# Mutational analysis of a nanobody against a DUF4783 domain

The target is a DUF4783 domain-containing protein from Salinivirgaceae, or possibly one domain of it: MLKQIGTVLLLITAFHLHSQTALEMPKKLDLGIKKGDASIVARFFNENLEMAIEGDENIYSARQAEFVLQKFFRAHKPKSFYINHQGGKTNTSYIIGTLSTENGSFKMILLLKKSDISVKIHQLRIENE

The starting nanobody, numbered sequentially along its chain, is: QVQLVESGGGLVQAGGSLRLSCAASGYTSLIQGYGWFRQAPGKEREGVAAMRRVGGSTLYADSVKGRFTISRDKGKNTVYLQMDSLKPEDTATYYCAAITIRNIGEPFDHWGQGTQVTVSS

The two are predicted to dock like this:
Amino acid sequence: MLKQIGTVLLLITAFHLHSQTALEMPKKLDLGIKKGDASIVARFFNENLEMAIEGDENIYSARQAEFVLQKFFRAHKPKSFYINHQGGKTNTSYIIGTLSTENGSFKMILLLKKSDISVKIHQLRIENE
Amino acid sequence: QVQLVESGGGLVQAGGSLRLSCAASGYTSLIQGYGWFRQAPGKEREGVAAMRRVGGSTLYADSVKGRFTISRDKGKNTVYLQMDSLKPEDTATYYCAAITIRNIGEPFDHWGQGTQVTVSS
């Protein structure tokens, strides 16, 4: 009798723990994306990151990645950003969203990792929808 | 959903070569890396080769270094395994595999159906 009540409580606890694994997207990063502000977004860049924009993919330094993103935002001014999917583990998050711009919609993919006291972008991908 | 389809397997004499292909389709933009695995009857599946999608860094099992080469065309959804100097012990079912962004840090999460490679002495 007491074991059955304990079993139900353990299952509820297990479901709750499972739901708490994803690292949240920083609000300032979301704002930087929505405003098309590459300097704000670049504050979250890891020292080196994988970046792929419209088929041009490479490993970039944070400064190189900022320049590439700035060029993209100048050509495609953001209007909105909607998160379609997100998930991850304790210190890692992936985000898949739709970036609506003045001249087209794009799939945007971010890989975020937490290191010590900060959240960093380790991957940024932008592709035509 | 990511789909992977292998081809290019067959029967070959020892010392010969084969080139395996793996065509990826579906949500391929989520793919972070590719791998080739093999499994002989009665043995556990083992990693053969892997490569990252961006930057193209590669990793090989010691048993195939210098004989096998993993590659892909940049921007293409096809990965290859060139197998040279084949030995009877390379006989196995070969599987293409992929890691997507959803499972970074975990084992490969998408698998093909496999293609048979048989190396005769």

All structures and binding effects described here are model predictions, and experiments might show something different.

Candidate 1. The starting design, which is the first reference, receives Gln32Ile in CDR1 and Arg102Met in CDR3. Binder Gln32 hydrogen-bonds to target Gln123, and Arg102 rests against target Tyr94. The variant is predicted to lose affinity and is set aside. It has no reliable bound model, so new contacts cannot be assigned. Isoleucine cannot make the glutamine's hydrogen bond, but this pair alone does not show which mutation is responsible.

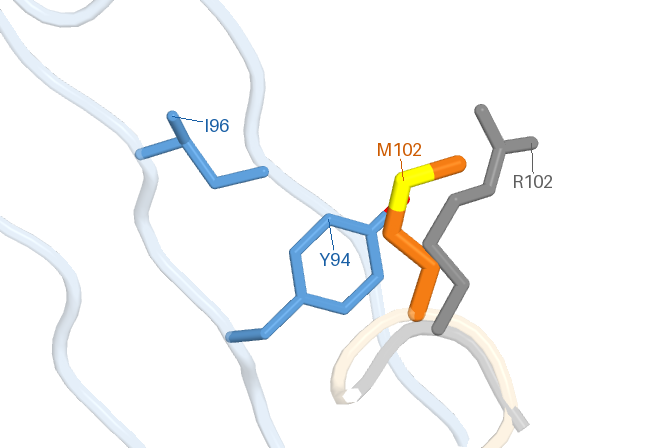
Arg102Met near target Tyr94 and Ile96, with the old side chain gray, the new one orange and target residues blue, as in all close-ups. The close-ups each come from a single predicted structure, whose polar contacts are dashed; some don't hold up in repeat predictions, and the text doesn't count them.

Candidate 2. Gly55Phe in CDR2 is combined with Ile101Gly and Arg102Ser in CDR3. Gly55 only grazes target Ile59, whereas Ile101 lies against target Tyr94 and Leu111, and Arg102 shares that tyrosine. The variant is classed as strongly affinity-lowering in the prediction, and the reference stands. Its placement on the target is uncertain. Shortening two adjacent side chains probably removes nonpolar packing, although the added bulk at position 55 may also interfere.

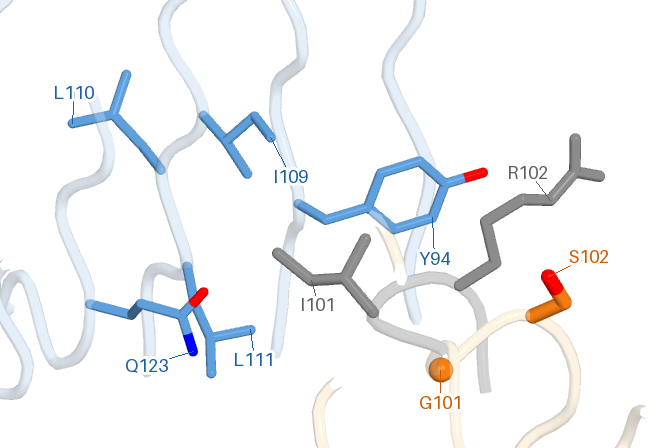
Ile101Gly and Arg102Ser, overlaid on the reference pose, with target Tyr94, Ile109 and Leu111.

Candidate 3. Arg52Pro replaces a CDR2 residue that forms a salt bridge with target Glu50, and Ile104His replaces a CDR3 residue in contact with target Leu111. Should both be adopted, the target is expected to be held far more weakly, so neither is kept. No dependable complex emerges. Proline removes the charge and restricts the backbone, while histidine brings polarity to a hydrophobic contact, and either could account for the loss.

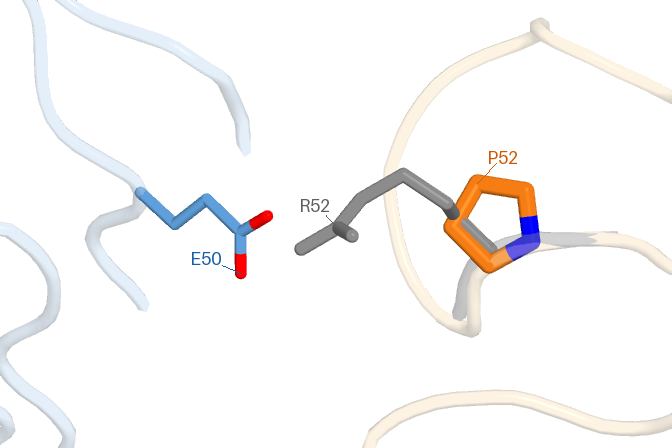
Arg52Pro, overlaid on the reference pose, with target Glu50.

Candidate 4. The mutations are Ser29Val in CDR1 and Ile101Tyr. Ser29 hydrogen-bonds to target Lys107, and Ile101 sits against target Tyr94 and Leu111. The variant's modelled affinity appears far lower than that of the reference, which is retained. Without a trustworthy pose, the cause can only be inferred: valine lacks the serine hydroxyl, and tyrosine may be too large for the space isoleucine occupies.

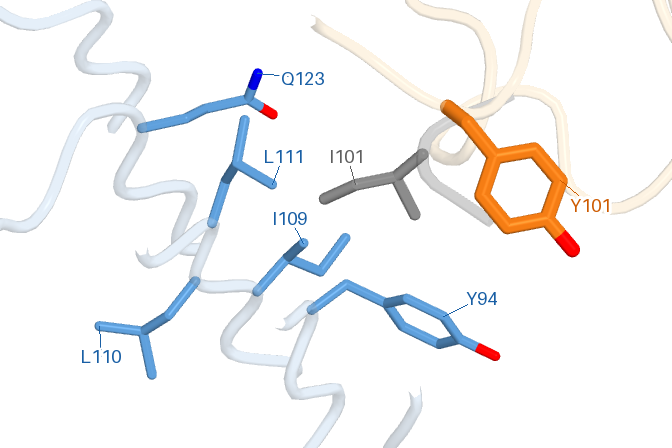
Ile101Tyr, overlaid on the reference pose, with target Tyr94, Ile109 and Leu111.

Candidate 5. Ser29Thr alters the hydrogen-bond partner of target Lys107, and Glu106Pro alters a CDR3 residue that both leans on target Lys89 and forms a salt bridge with it. The computed annotation for the pair is affinity-reducing, and it is discarded. The bound geometry is unresolved. Because threonine keeps a hydroxyl, the lost charge pair or a stiffened CDR3 is a plausible cause, but the two effects are not separated.

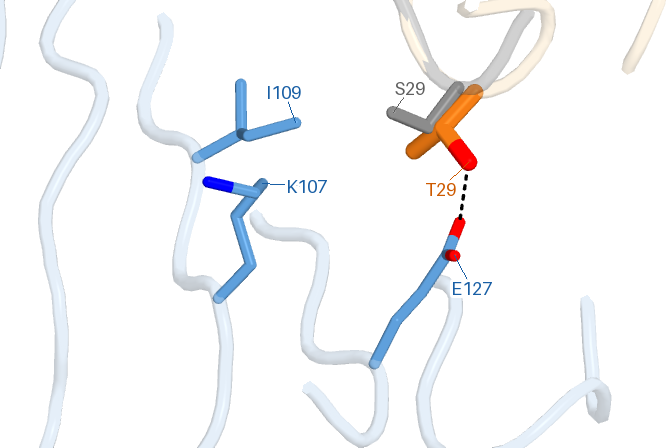
Ser29Thr with target Lys107, Ile109 and Glu127.

Candidate 6. Gln32Thr is made alone, at the residue that hydrogen-bonds to target Gln123. This variant is expected to lose affinity, leaving the reference unchanged. It cannot be positioned on the target with confidence. Threonine is polar but shorter than glutamine, and in this background it may fail to reach the same partner.

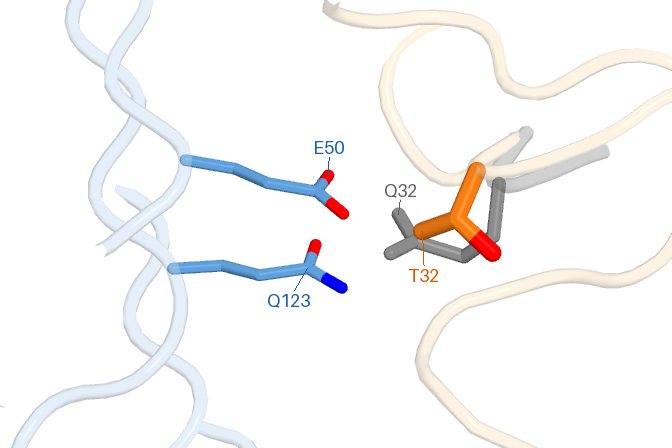
Gln32Thr with target Glu50 and Gln123.

Candidate 7. Arg102Met is made alone, where the arginine lies against target Tyr94. The prediction marks the variant as roughly affinity-preserving, and it does not replace the reference. Met102 still contacts the tyrosine, although the binder's pose shifts. The contact therefore seems to rely on side-chain packing more than on positive charge. The result also points to Gln32Ile as the likelier source of the loss in candidate 1.

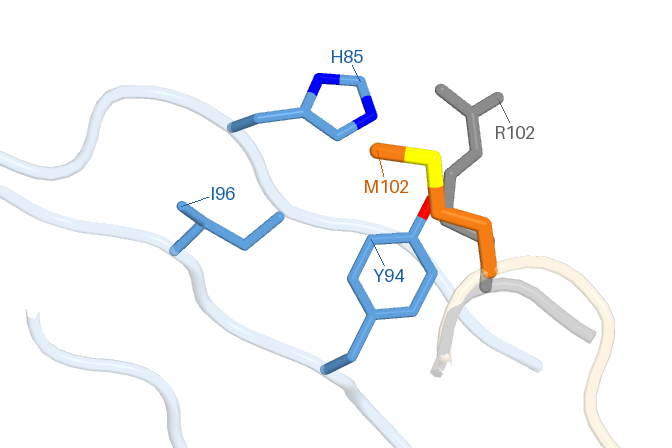
Arg102Met with target His85, Tyr94 and Ile96.

Candidate 8. Arg52Tyr exchanges the salt-bridge partner of target Glu50 for an aromatic residue. Were it adopted, the target would be held far more weakly according to the model, so arginine stays. No credible bound arrangement is found. This single mutation ties the loss to position 52, probably because a neutral ring cannot replace a flexible, positively charged side chain beside the carboxylate.

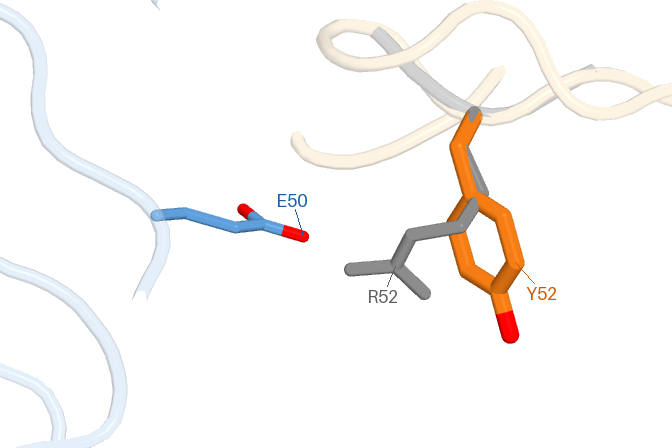
Arg52Tyr, overlaid on the reference pose, with target Glu50.

Candidate 9. Arg52Gln and Ile101Leu act, respectively, on the salt bridge to target Glu50 and on the packing against target Tyr94 and Leu111. Compared with the reference, predicted affinity seems much lower, and both mutations are dropped. The new contacts cannot be determined reliably. Losing the charge at position 52 may be explanation enough, so whether position 101 tolerates leucine remains open.

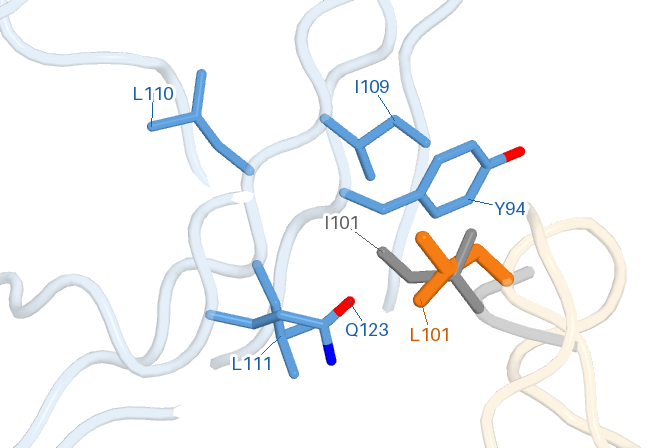
Ile101Leu, overlaid on the reference pose, with target Tyr94, Ile109 and Leu111.

Candidate 10. CDR3 receives Arg102Met, Ile104Leu and Pro107Gly. Arg102 contacts target Tyr94, Ile104 contacts target Leu111, and Pro107 has no persistent partner. The computed annotation is strongly affinity-enhancing, and this variant becomes the reference. Met102 stays on the tyrosine, while Leu104 settles against a different patch, target Gly88, Lys89, Thr92 and Ser93. Binder Ile101 gains packing against target Ile109, and Gly107 makes no lasting contact. Glycine may free the loop to seat its hydrophobic residues better, but no single mutation can be credited, and Arg102Met alone is about neutral.

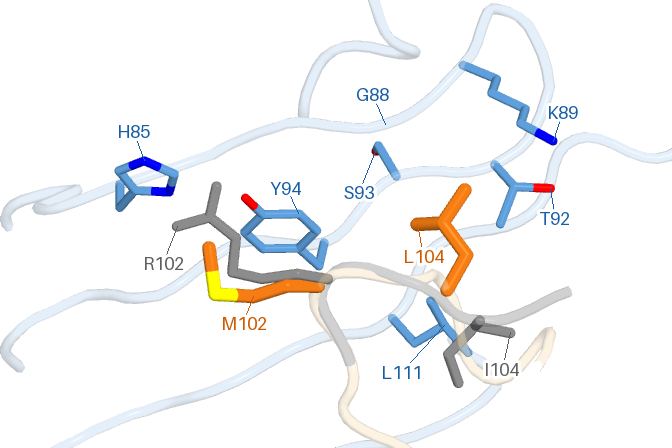
Ile104Leu and Arg102Met with target Gly88, Lys89, Thr92, Ser93, Tyr94 and Leu111.

Candidate 11. The new reference receives Tyr27His, Val54Ile and Leu104Phe. Tyr27 in CDR1 brushes target Lys107, Val54 in CDR2 rests on target Glu50, Glu57 and Asn58, and Leu104 covers the patch just described. The variant is predicted to lose affinity and is not carried forward. His27 and Ile54 keep their predecessors' contacts, and Phe104 keeps those of leucine while also reaching target Gly87 and Tyr94. The contacts do not explain the loss, though the larger side chains may fit less comfortably.

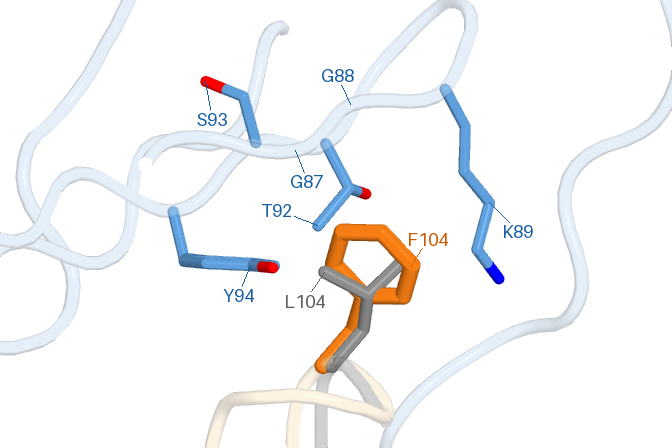
Leu104Phe, with the reference binder overlaid on the new pose, beside target Gly87 to Lys89 and Thr92 to Tyr94.

Candidate 12. Gln32Thr is paired with Asn103Ser in CDR3. Gln32 hydrogen-bonds to target Gln123, whereas Asn103 has no stable contact with the target. The variant is classed as affinity-enhancing in the prediction and becomes the reference. Thr32 only skims target Gln123, and Ser103 remains without a regular partner. Elsewhere in CDR1, Tyr27 now lies against target Lys107 and Ser29 hydrogen-bonds to target Glu127, which suggests that the loop reseats. Since Gln32Thr alone is unfavorable in the starting design, the gain may come from Asn103Ser or depend on the remodelled CDR3.

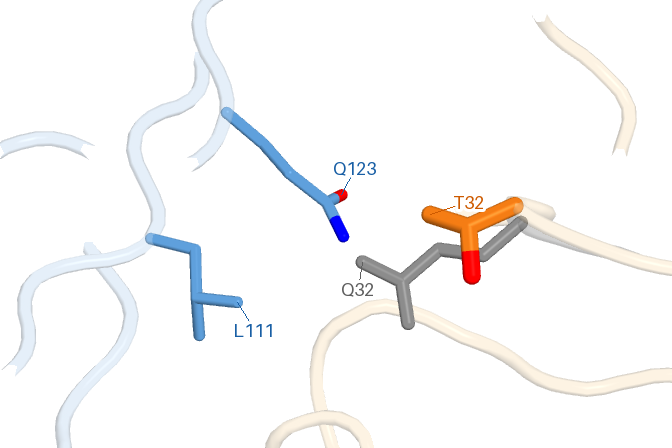
Gln32Thr with target Leu111 and Gln123.

Candidate 13. Arg52Met places a long, uncharged side chain where arginine pairs with target Glu50. Should it be adopted, the modelled hold on the target will be far weaker, so the reference is kept. Met52 makes no sustained contact, and the hydrogen bond from binder Ser29 to target Glu127 also disappears. Together with the proline, tyrosine and glutamine variants, this suggests that length, bulk and neutral polarity cannot substitute for the salt bridge.

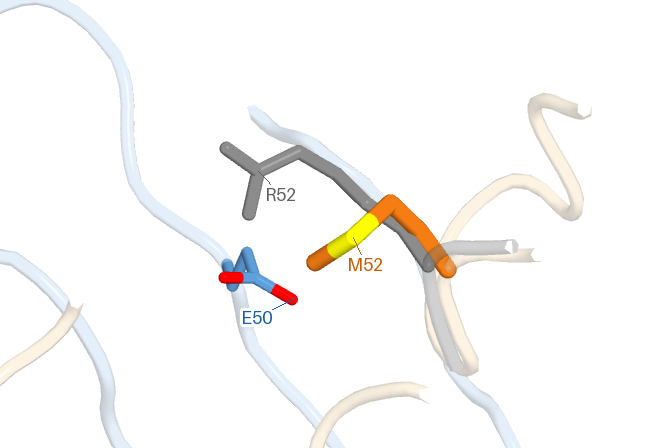
Arg52Met with target Glu50.

Candidate 14. Gly105Asp adds an acidic side chain at a CDR3 position with no consistent target contact. The variant's computed affinity appears far higher than that of the reference, which it replaces. Asp105 hydrogen-bonds to target Gln123, the residue originally engaged by binder Gln32. The gain belongs to this one mutation, and it probably arises because the carboxylate is a good acceptor for an amide that Thr32 leaves largely free.

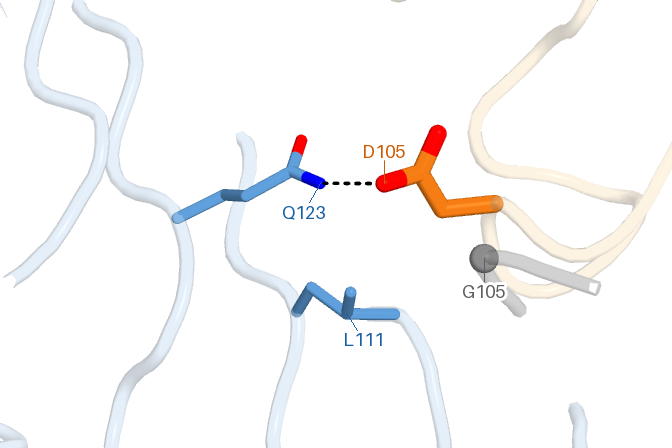
Gly105Asp with target Leu111 and Gln123.

Candidate 15. Ser29Glu changes a residue that, in the current reference, has only glancing contact with target Lys107, Ile109, Arg125 and Glu127. The predicted annotation is approximately affinity-neutral, and serine is retained. Glu29 presses against target Lys107 and Ile109 and forms a salt bridge with the lysine, while binder Leu30 gains contact with target Ile109. However, the new carboxylate also lies near target Glu127, and repulsion between the two may cancel these gains.

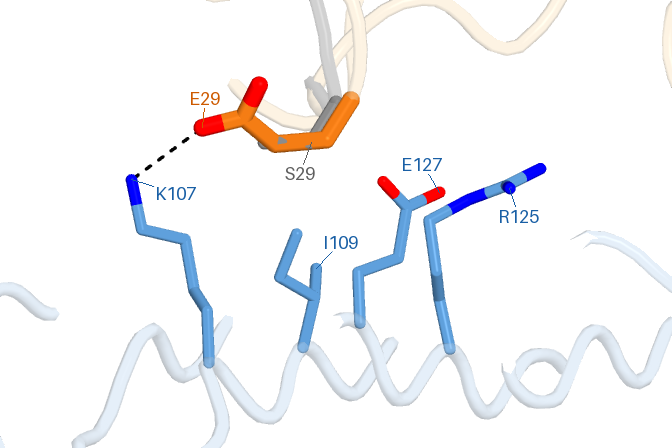
Ser29Glu with target Lys107, Ile109, Arg125 and Glu127.

The best design overall is candidate 14, which carries Gln32Thr, Arg102Met, Asn103Ser, Ile104Leu, Gly105Asp and Pro107Gly. Its interface is modelled with confidence, and its predicted affinity is far above that of the starting design.

Its sequence is: QVQLVESGGGLVQAGGSLRLSCAASGYTSLITGYGWFRQAPGKEREGVAAMRRVGGSTLYADSVKGRFTISRDKGKNTVYLQMDSLKPEDTATYYCAAITIMSLDEGFDHWGQGTQVTVSS

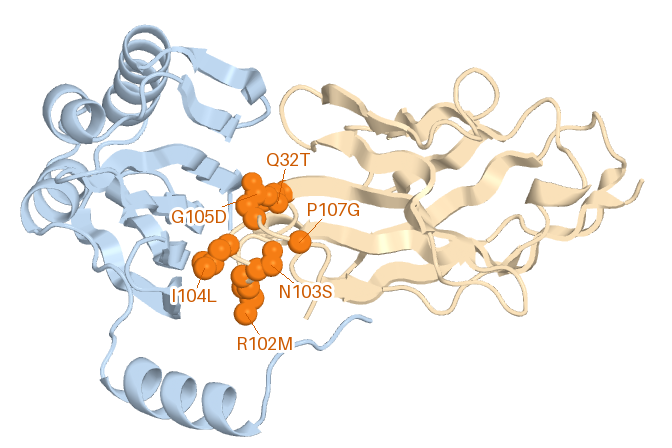
The whole final complex, with the target pale blue, the binder pale orange and side chains that differ from the start shown as orange spheres.

For this target, the predictions favor a binder that lays nonpolar side chains across the exposed strands and supports them with matched polar partners. In CDR3, Ile101 covers target Tyr94, Ile109 and Leu111, Met102 shares the tyrosine, and Leu104 fits against target Gly88, Lys89, Thr92 and Ser93. Binder Leu30 adds packing on target Ile96, as does Val54 on target Glu50, Glu57 and Asn58. The best-supported polar choices are arginine at position 52 for target Glu50 and aspartate at position 105 for target Gln123. Binder Arg53, framework Arg72 and Glu106 form further salt bridges with target Glu127, Glu57 and Lys89, respectively, although none is tested alone and Arg53 also lies close to the like charge of target Arg125. Thr32, Ser103 and Gly107 are favored only as parts of combinations.

The predictions argue most clearly against removing the charge at position 52. Replacing Ile101 or Glu106, or putting a ring at position 104, is also disfavored, though on evidence from combined mutations only. Extra contacts do not by themselves raise predicted affinity, and a new salt bridge may bring little when it places like charges side by side.